User: The target is a helicase associated domain-containing protein from Streptomyces.

Target sequence: MKPLETPSPAPAVARTKGPSKAQTAFQRGLAALTQWIEREGDRPVPRKAAMILPDGTETKLGIWYSNIKQRRDKLDQQQLDALRHLGVEWE

Starting nanobody, numbered sequentially: EVQLVESGGGLVQPGRSLTLSCAASGFTGSGLRAGWYRQAPGKQRELVAAIIARRTHYIDSVRGRFTISRDNAKNSIYLQMNSLRPEDTALYYCARKSLDLVSLKTFEYWGQGTQVTVSS

Computed backbone of the complex, before any changes:
């Protein structure tokens, strides 16, 4: 009989890879878009729209939204699904 | 860890009203998409009403009688049911889709249901 040691936790579960700067920018934009939709419903996002995120920082939502619309063919499926969840559809 | 708890069901006479409530706990992402579904005995579960942000949708048989609403401060959605009819008898389920802004995954959650019975 051989007792197994309990797995030593902590160091092996640390994320070895954080989100890229592009992923972080997308997540921040998505958070800002969520706030916009909760406040404004289905009103279009004006180019000048900006939102203060919970960490106190500002996100220029209107510019971000315009940029991802122009780059929509470069978004991966997970990003597209997240946008669809918020009701964003581009023809 | 996410729980949806429906309440407000009961036995009522035709023409009366009920308000269903659905309280969510443990939620950590965007929950802009939520809805009420119902299942009568021997039938498939059907959508009744949905809400996406402030946009609402109803099936034709309940339009004008039922109103879905949301209270973000209480993390709750409601279904006001007026002018109830016997065909509204069903087990009513709250459903919510969440978006985790970190992982970008979506998750679907269901309550256990609250019974609404409309009978003389």
């Amino acid at each position: 009989m051989k007792p197994l040691e309990t797995p030593s936790p902590a160091p092996a579960v640390a994320r070895t890879k954080g989100p890229s700067k592009a992923q972080t920018a997308f997540q921040r934009g998505l958070a800002a878009l969520t706030q916009w939709i909760e406040r404004e419903g289905d009103r279009p996002v004006p180019r000048k729209a900006a939102m203060i995120l919970p960490d106190g920082t500002e996100t220029k939502l209107g510019i971000w939204y315009s940029n991802i619309k122009q780059r929509r063919d470069k978004l991966d499926q997970q990003q597209l699904d997240a946008l669809r969840h918020l009701g964003v559809e581009w023809e | 860890e996410v729980q949806l708890v429906e309440s407000g069901g009961g036995l009522v006479q035709p023409g009366r009203s009920l308000t269903l409530s659905c309280a969510a706990s443990g939620f950590t992402g965007s929950g802009l998409r939520a809805g009420w579904y119902r299942q009568a005995p021997g039938k498939q579960r059907e959508l009744v009403a949905a809400i996406i942000a402030r946009r609402t949708h109803y099936i034709d048989s309940v339009r004008g009688r039922f109103t879905i609403s949301r209270d973000n401060a209480k993390n709750s959605i409601y279904l006001q049911m007026n002018s109830l009819r016997p065909e509204d008898t069903a087990l009513y389920y709250c459903a919510r889709k969440s978006l985790d802004l970190v992982s970008l995954k979506t998750f679907e959650y269901w309550g256990q249901g609250t019974q609404v019975t409309v009978s003389s």

All structures and binding outcomes here come from prediction rather than measurement.

Round 1 is R55F in the binder's CDR2, where R55 forms a salt bridge with target D42. What happens?

Reply: Computed binding goes down, and the variant has no reliable placement on the target. Phenylalanine cannot pair with aspartate's negative charge, which may explain the loss. The starting sequence remains the working design.

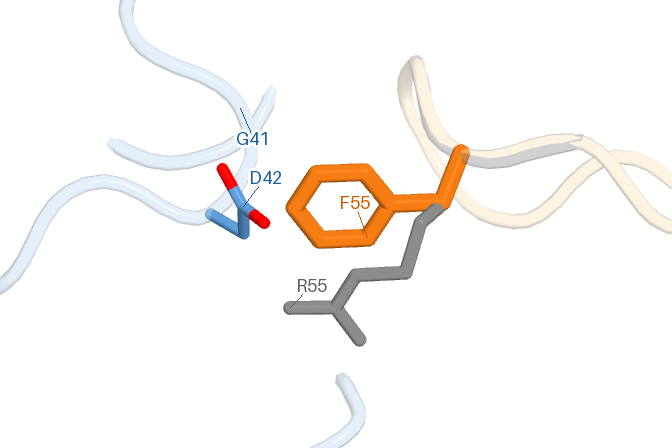
R55F overlaid on the earlier pose near target G41 and D42, with the old side chain gray, the new one orange and target residues blue. The close-ups each come from a single predicted structure, whose polar contacts are dashed; the text goes by what most predictions agree on, which may be fewer bonds.

User: Round 2 is L99W/V102N/K105N in CDR3. L99 rests against target L30, A82, H85 and L86, V102's backbone hydrogen-bonds to target Q27, and K105 grazes target Q78.

Reply: The combination is predicted to weaken binding and is dropped. No convincing pose emerges. Tryptophan may be too large for leucine's place between the helices, but the three substitutions cannot be judged separately.

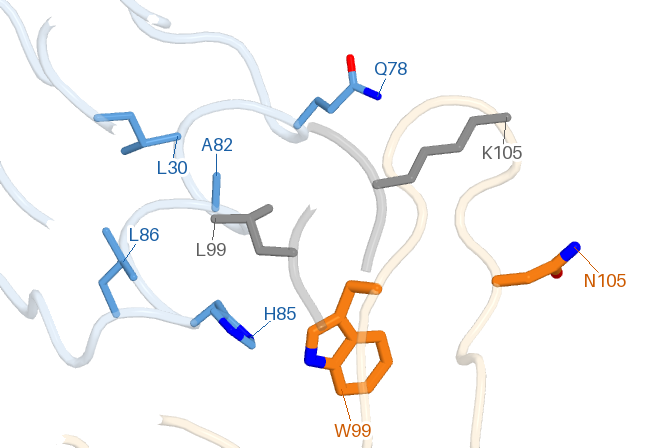
L99W/K105N overlaid on the earlier pose, with target L30, Q78, A82, H85 and L86.

User: Round 3 is R33K in CDR1. The arginine lies against target H85 and hydrogen-bonds to the backbone of R84 and H85.

Reply: Computed binding is about the same, so R33 stays. Lysine loses those hydrogen bonds and only brushes H85, suggesting that the bonds add little in this setting.

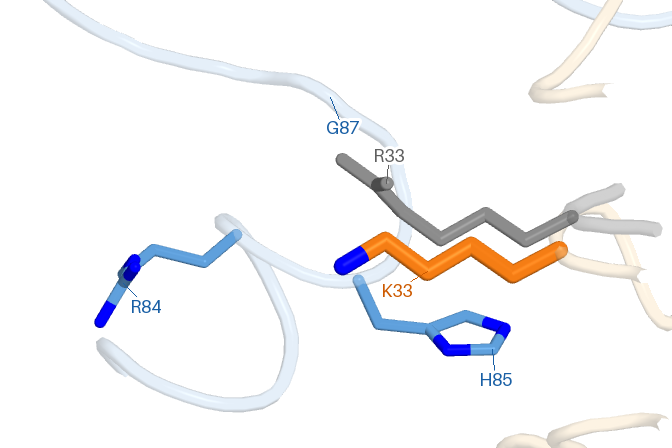
R33K beside target R84, H85 and G87.

User: What about L101R in round 4? This CDR3 leucine sits against target L30 and A31.

Reply: The variant is expected to be a much weaker binder and is set aside. Its position on the target is uncertain. L30 and A31 form a nonpolar patch on a helix, where burying arginine's charge would probably be costly.

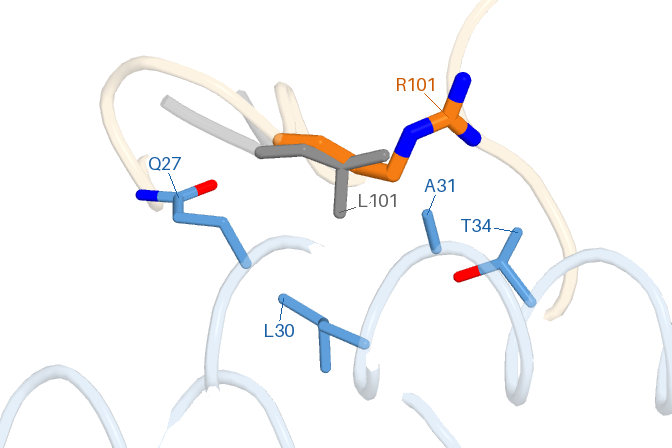
L101R with target Q27, L30, A31 and T34.

User: Round 5 is F107Y, at a CDR3 position with no lasting target contact.

Reply: Predicted binding hardly moves, and the working design is unchanged. Tyrosine makes no consistent contact either, so its added hydroxyl seems to have no partner on the target.

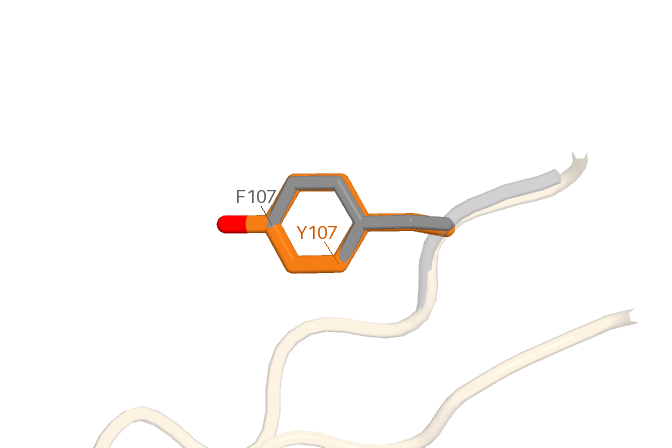
F107Y, with no target residue close enough to draw.

User: Round 6 combines S30I/R54Y/F107Y. In CDR1, S30 lightly touches target T34, H85 and L86. In CDR2, R54 meets target G41 and hydrogen-bonds to the backbone of E38 and R39. F107 has no regular partner.

Reply: Computed binding goes up, and all three substitutions enter the working design. I30 settles against target T34 and makes a backbone hydrogen bond to H85. Y54 lies against target G41 and D42, while Y107 remains unengaged.

Elsewhere, binder L101 gains a backbone hydrogen bond to target Q27. Binder L32 and R55 stop packing against target E38 and D42, respectively, and binder R33 loses its bond to the H85 backbone. New packing by isoleucine or tyrosine at positions 30 and 54 plausibly helps, since F107Y alone changes little, but neither substitution is isolated.

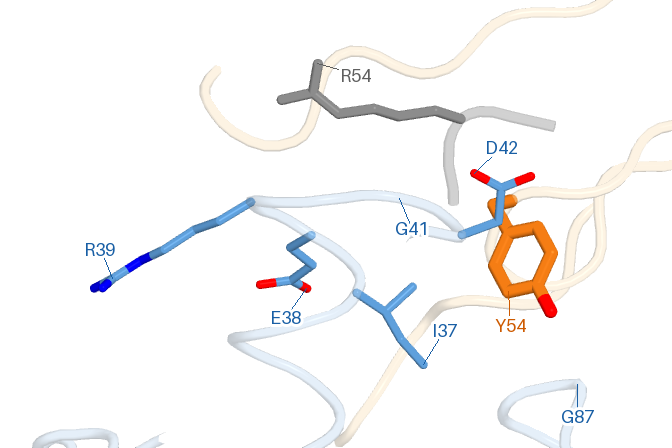
R54Y among target I37, E38, R39, G41 and D42.

User: Round 7 applies R33K to this design, where R33 contacts target H85 and hydrogen-bonds to the R84 backbone.

Reply: There is no appreciable change in computed binding, and arginine is retained. Lysine keeps the H85 contact without the R84 bond, so either long, positive side chain appears to serve here.

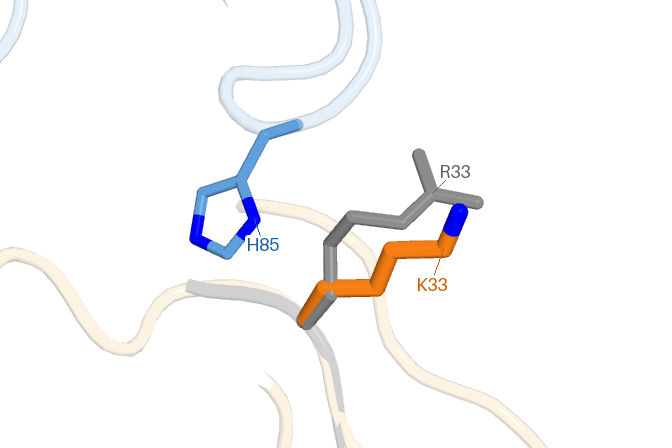
R33K near target H85, with the old binder overlaid on the new pose.

User: Round 8 is T106Q in CDR3. The threonine only just reaches target H85. How does glutamine fare?

Reply: It is predicted to strengthen binding and joins the working design. The pose shifts, and Q106 lies against target H85 while hydrogen-bonding to it and to the D81 backbone. Binder I30 also gains contact with target L86. Glutamine's extra length probably brings its amide to partners that threonine cannot reach.

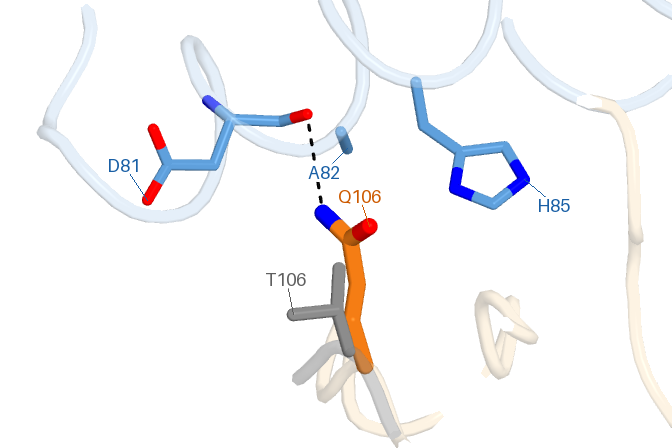
T106Q with target D81, A82 and H85, the old binder overlaid on the new pose.

User: Round 9 is R33N/K97I/Q106I. R33 bonds to the target's R84 backbone, Q106 bonds to its D81 backbone and H85, and both lean on H85. K97, in CDR3, skims that same histidine.

Reply: This set is predicted to diminish binding and is not kept. N33 hydrogen-bonds to H85, both N33 and I97 pack against it, and I106 touches D81 without hydrogen bonding. Binder R55 gains a salt bridge to target E89, but binder I30 leaves target L86 and binder L32 loses its backbone bond to H85. Losing the glutamine amide may outweigh the gains, though the effects are entangled.

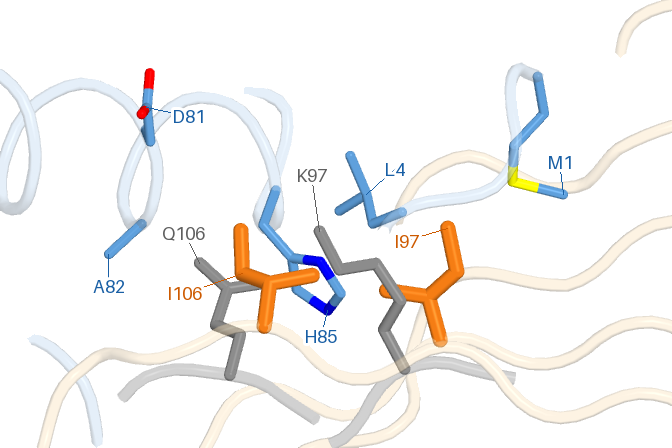
K97I/Q106I near target D81, A82 and H85.

User: Round 10 tries R33S/L101Y/E108M. R33 engages target R84 and H85. L101 touches target L30 and bonds through its backbone to Q27. E108, in CDR3, grazes target L4, E5 and T6.

Reply: A weaker binder is expected, so the working design stands. In a shifted pose, S33 contacts target H85, Y101 covers target L30 and A31, and M108 has no stable partner. Binder I30 meets target E38 but gives up T34, L86 and its bond to H85. That rearrangement could explain the decline, without implicating any single substitution.

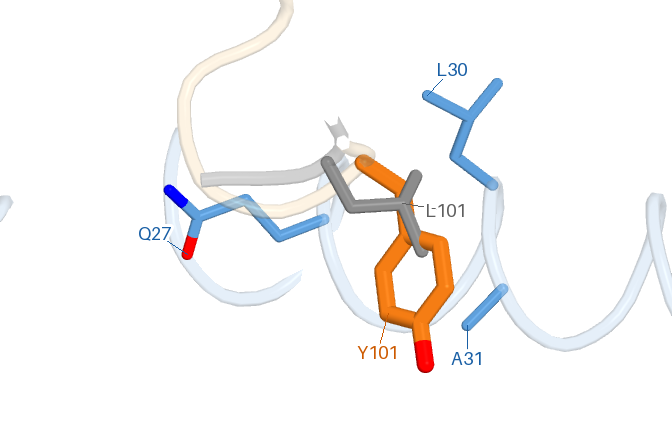
L101Y beside target Q27, L30 and A31.

User: Round 11 is I30Y/R33Q/Q106I. I30 sits against target T34 and L86, with a backbone bond to H85. R33 and Q106 both contact target H85 and bond to the backbones of R84 and D81, respectively. Q106 also bonds to H85.

Reply: Computed binding goes down, and the set is discarded. The pose moves, with Y30 keeping T34 and the H85 bond but trading L86 for target E38. Q33 scarcely reaches H85, and I106 simply rests on D81. Binder R55 forms a salt bridge with target E89, binder L99 and L104 pick up target L86 and Q27, respectively, and binder L101 loses its Q27 bond. Q106I is shared with round 9, which again suggests that the amide matters, though position 33 also changes both times.

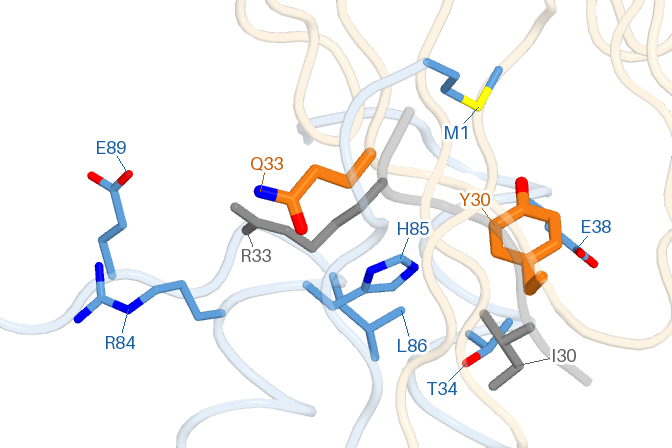
I30Y/R33Q with target T34, E38, R84, H85 and L86.

User: Round 12 is I52S in CDR2. The isoleucine makes only glancing contact with target R84, H85 and G87.

Reply: The substitution is predicted to weaken binding, so I52 stays. Serine has no persistent target contact, and binder I30 and L32 lose their packing against target L86 and I37, respectively. Isoleucine's bulk may help hold CDR1 in place.

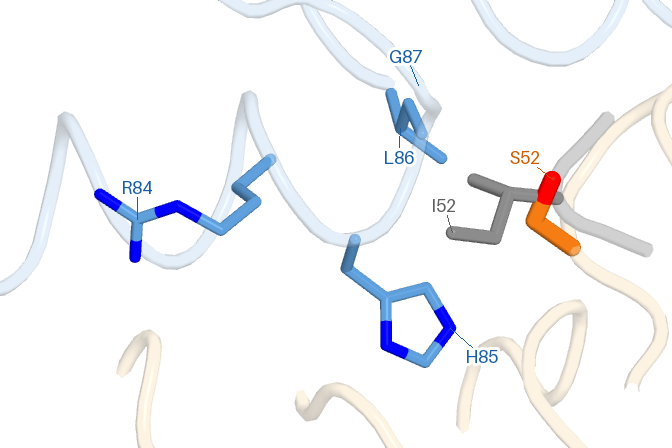
I52S near target R84, H85, L86 and G87.

User: Round 13 is R33Y, replacing the arginine that touches target H85 and bonds to the R84 backbone.

Reply: Computed binding goes down sharply, and the variant is dropped. It has no dependable pose. A broad, rigid ring may fit poorly where a flexible chain can bend alongside H85.

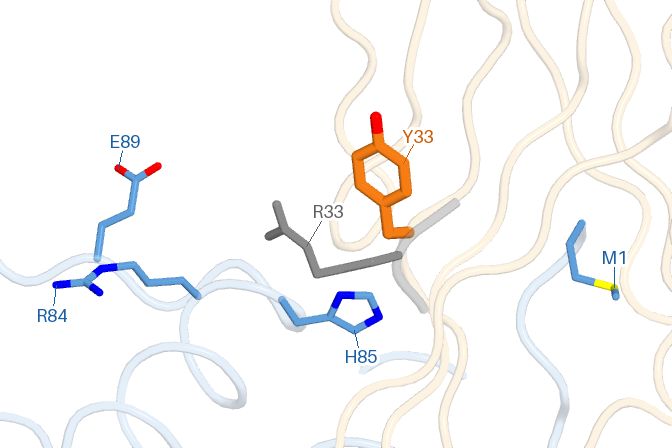
R33Y with target R84, H85 and E89.

User: Round 14 puts R33K into the working design, where arginine has those same R84 and H85 contacts.

Reply: Here lysine is predicted to boost binding, and it is carried forward. K33 rests against target H85 without the R84 bond. The contacts do not explain the gain. Only T106Q distinguishes this background from round 7, so the benefit may depend on that glutamine or the accompanying pose.

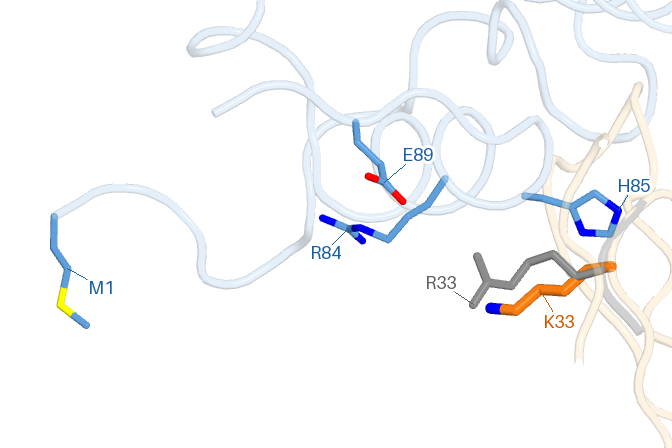
R33K with target R84, H85 and E89.

User: Round 15 is E108L. In the working design, E108 has no consistent contact with the target.

Reply: Computed binding stays about level, and E108 remains. Leucine brushes target E5, T6, P7 and S8, probably too lightly to bury much nonpolar surface.

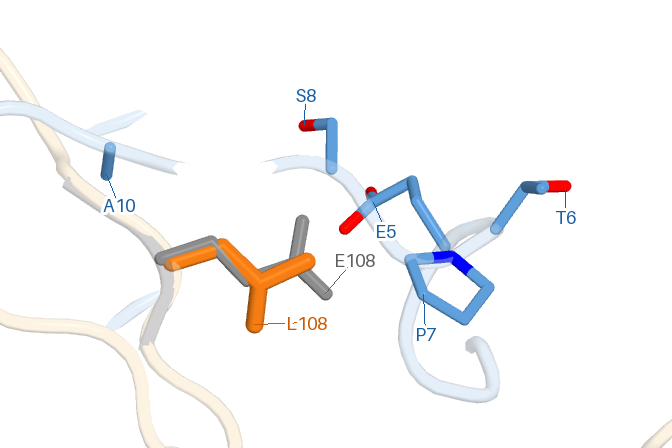
E108L near target E5, T6, P7 and S8, with the old binder overlaid on the new pose.

User: Round 16 is I30L/G31S/R55P. I30 contacts target T34 and L86 and bonds through its backbone to H85. Neighboring G31 grazes target H85, while R55 skims target G87 and E89.

Reply: Together they are predicted to diminish binding greatly, and none is adopted. The binder cannot be placed with confidence. Replacing glycine and introducing proline both restrict the backbone, which might distort CDR1 and CDR2, and leucine changes the packing shape. Any of these could contribute.

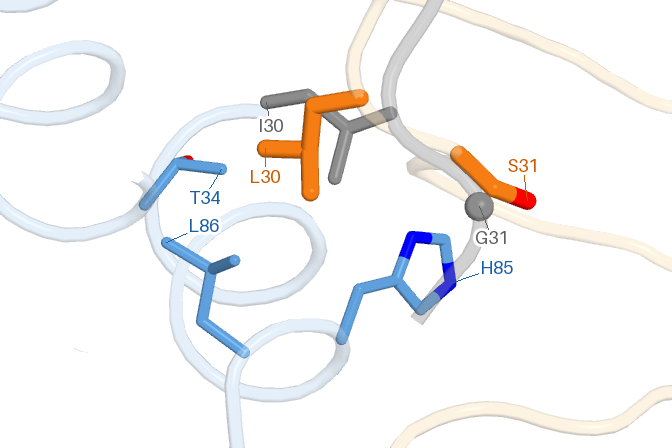
I30L/G31S beside target T34, H85 and L86.

User: Round 17 is V102G in CDR3, where the valine's backbone hydrogen-bonds to target Q27.

Reply: Predicted binding is essentially unchanged, so V102 is kept. Glycine preserves the Q27 bond in a shifted pose, and binder K33 gains a backbone bond to target H85. The valine side chain seems dispensable because this position works through its main chain.

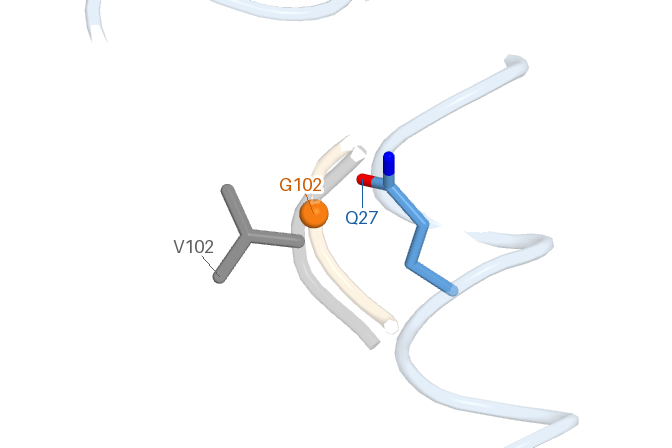
V102G beside target Q27, with the old binder overlaid on the new pose.

User: Which design comes out best overall?

Reply: The working design from round 14, carrying S30I/R33K/R54Y/T106Q/F107Y. It is expected to be a much stronger binder than the start, with moderate confidence in its modelled interface.

Final sequence: EVQLVESGGGLVQPGRSLTLSCAASGFTGIGLKAGWYRQAPGKQRELVAAIIAYRTHYIDSVRGRFTISRDNAKNSIYLQMNSLRPEDTALYYCARKSLDLVSLKQYEYWGQGTQVTVSS

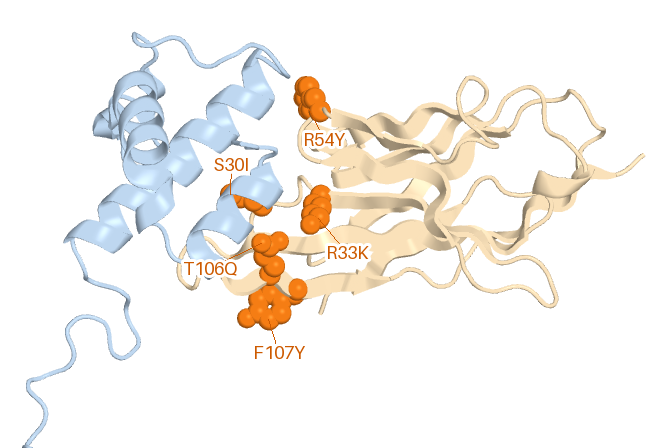
The final complex, with the target pale blue, the binder pale orange and side chains that differ from the start as orange spheres.

User: What does this target want from a binder?

Reply: The predictions favor nonpolar packing along its helices, combined with hydrogen bonds around target H85. Binder Q106 offers a long, polar side chain that reaches both H85 and the target's D81 backbone. With it present, a flexible lysine is preferred at binder position 33.

Binder I30 and L32 cover target T34, I37 and L86 while their backbones bond to H85. Hydrophobic I52 appears to support them, and aromatic Y54 lies against target I37 and G41, although the gain with I30 and Y54 is seen only in combination. In CDR3, leucines supply the packing: L99 against target A82 and H85, L101 against target L30 and A31, and L104 against target F26 and Q78. The backbone of binder residues 101 to 103 bonds to target Q27 and Q78.

The predictions disfavor arginine at binder position 101, tyrosine at 33, serine at 52 and, in the starting design, phenylalanine at 55. They also argue, less specifically, against combinations that remove the Q106 amide, enlarge L99 or restrict the CDR1 and CDR2 backbones.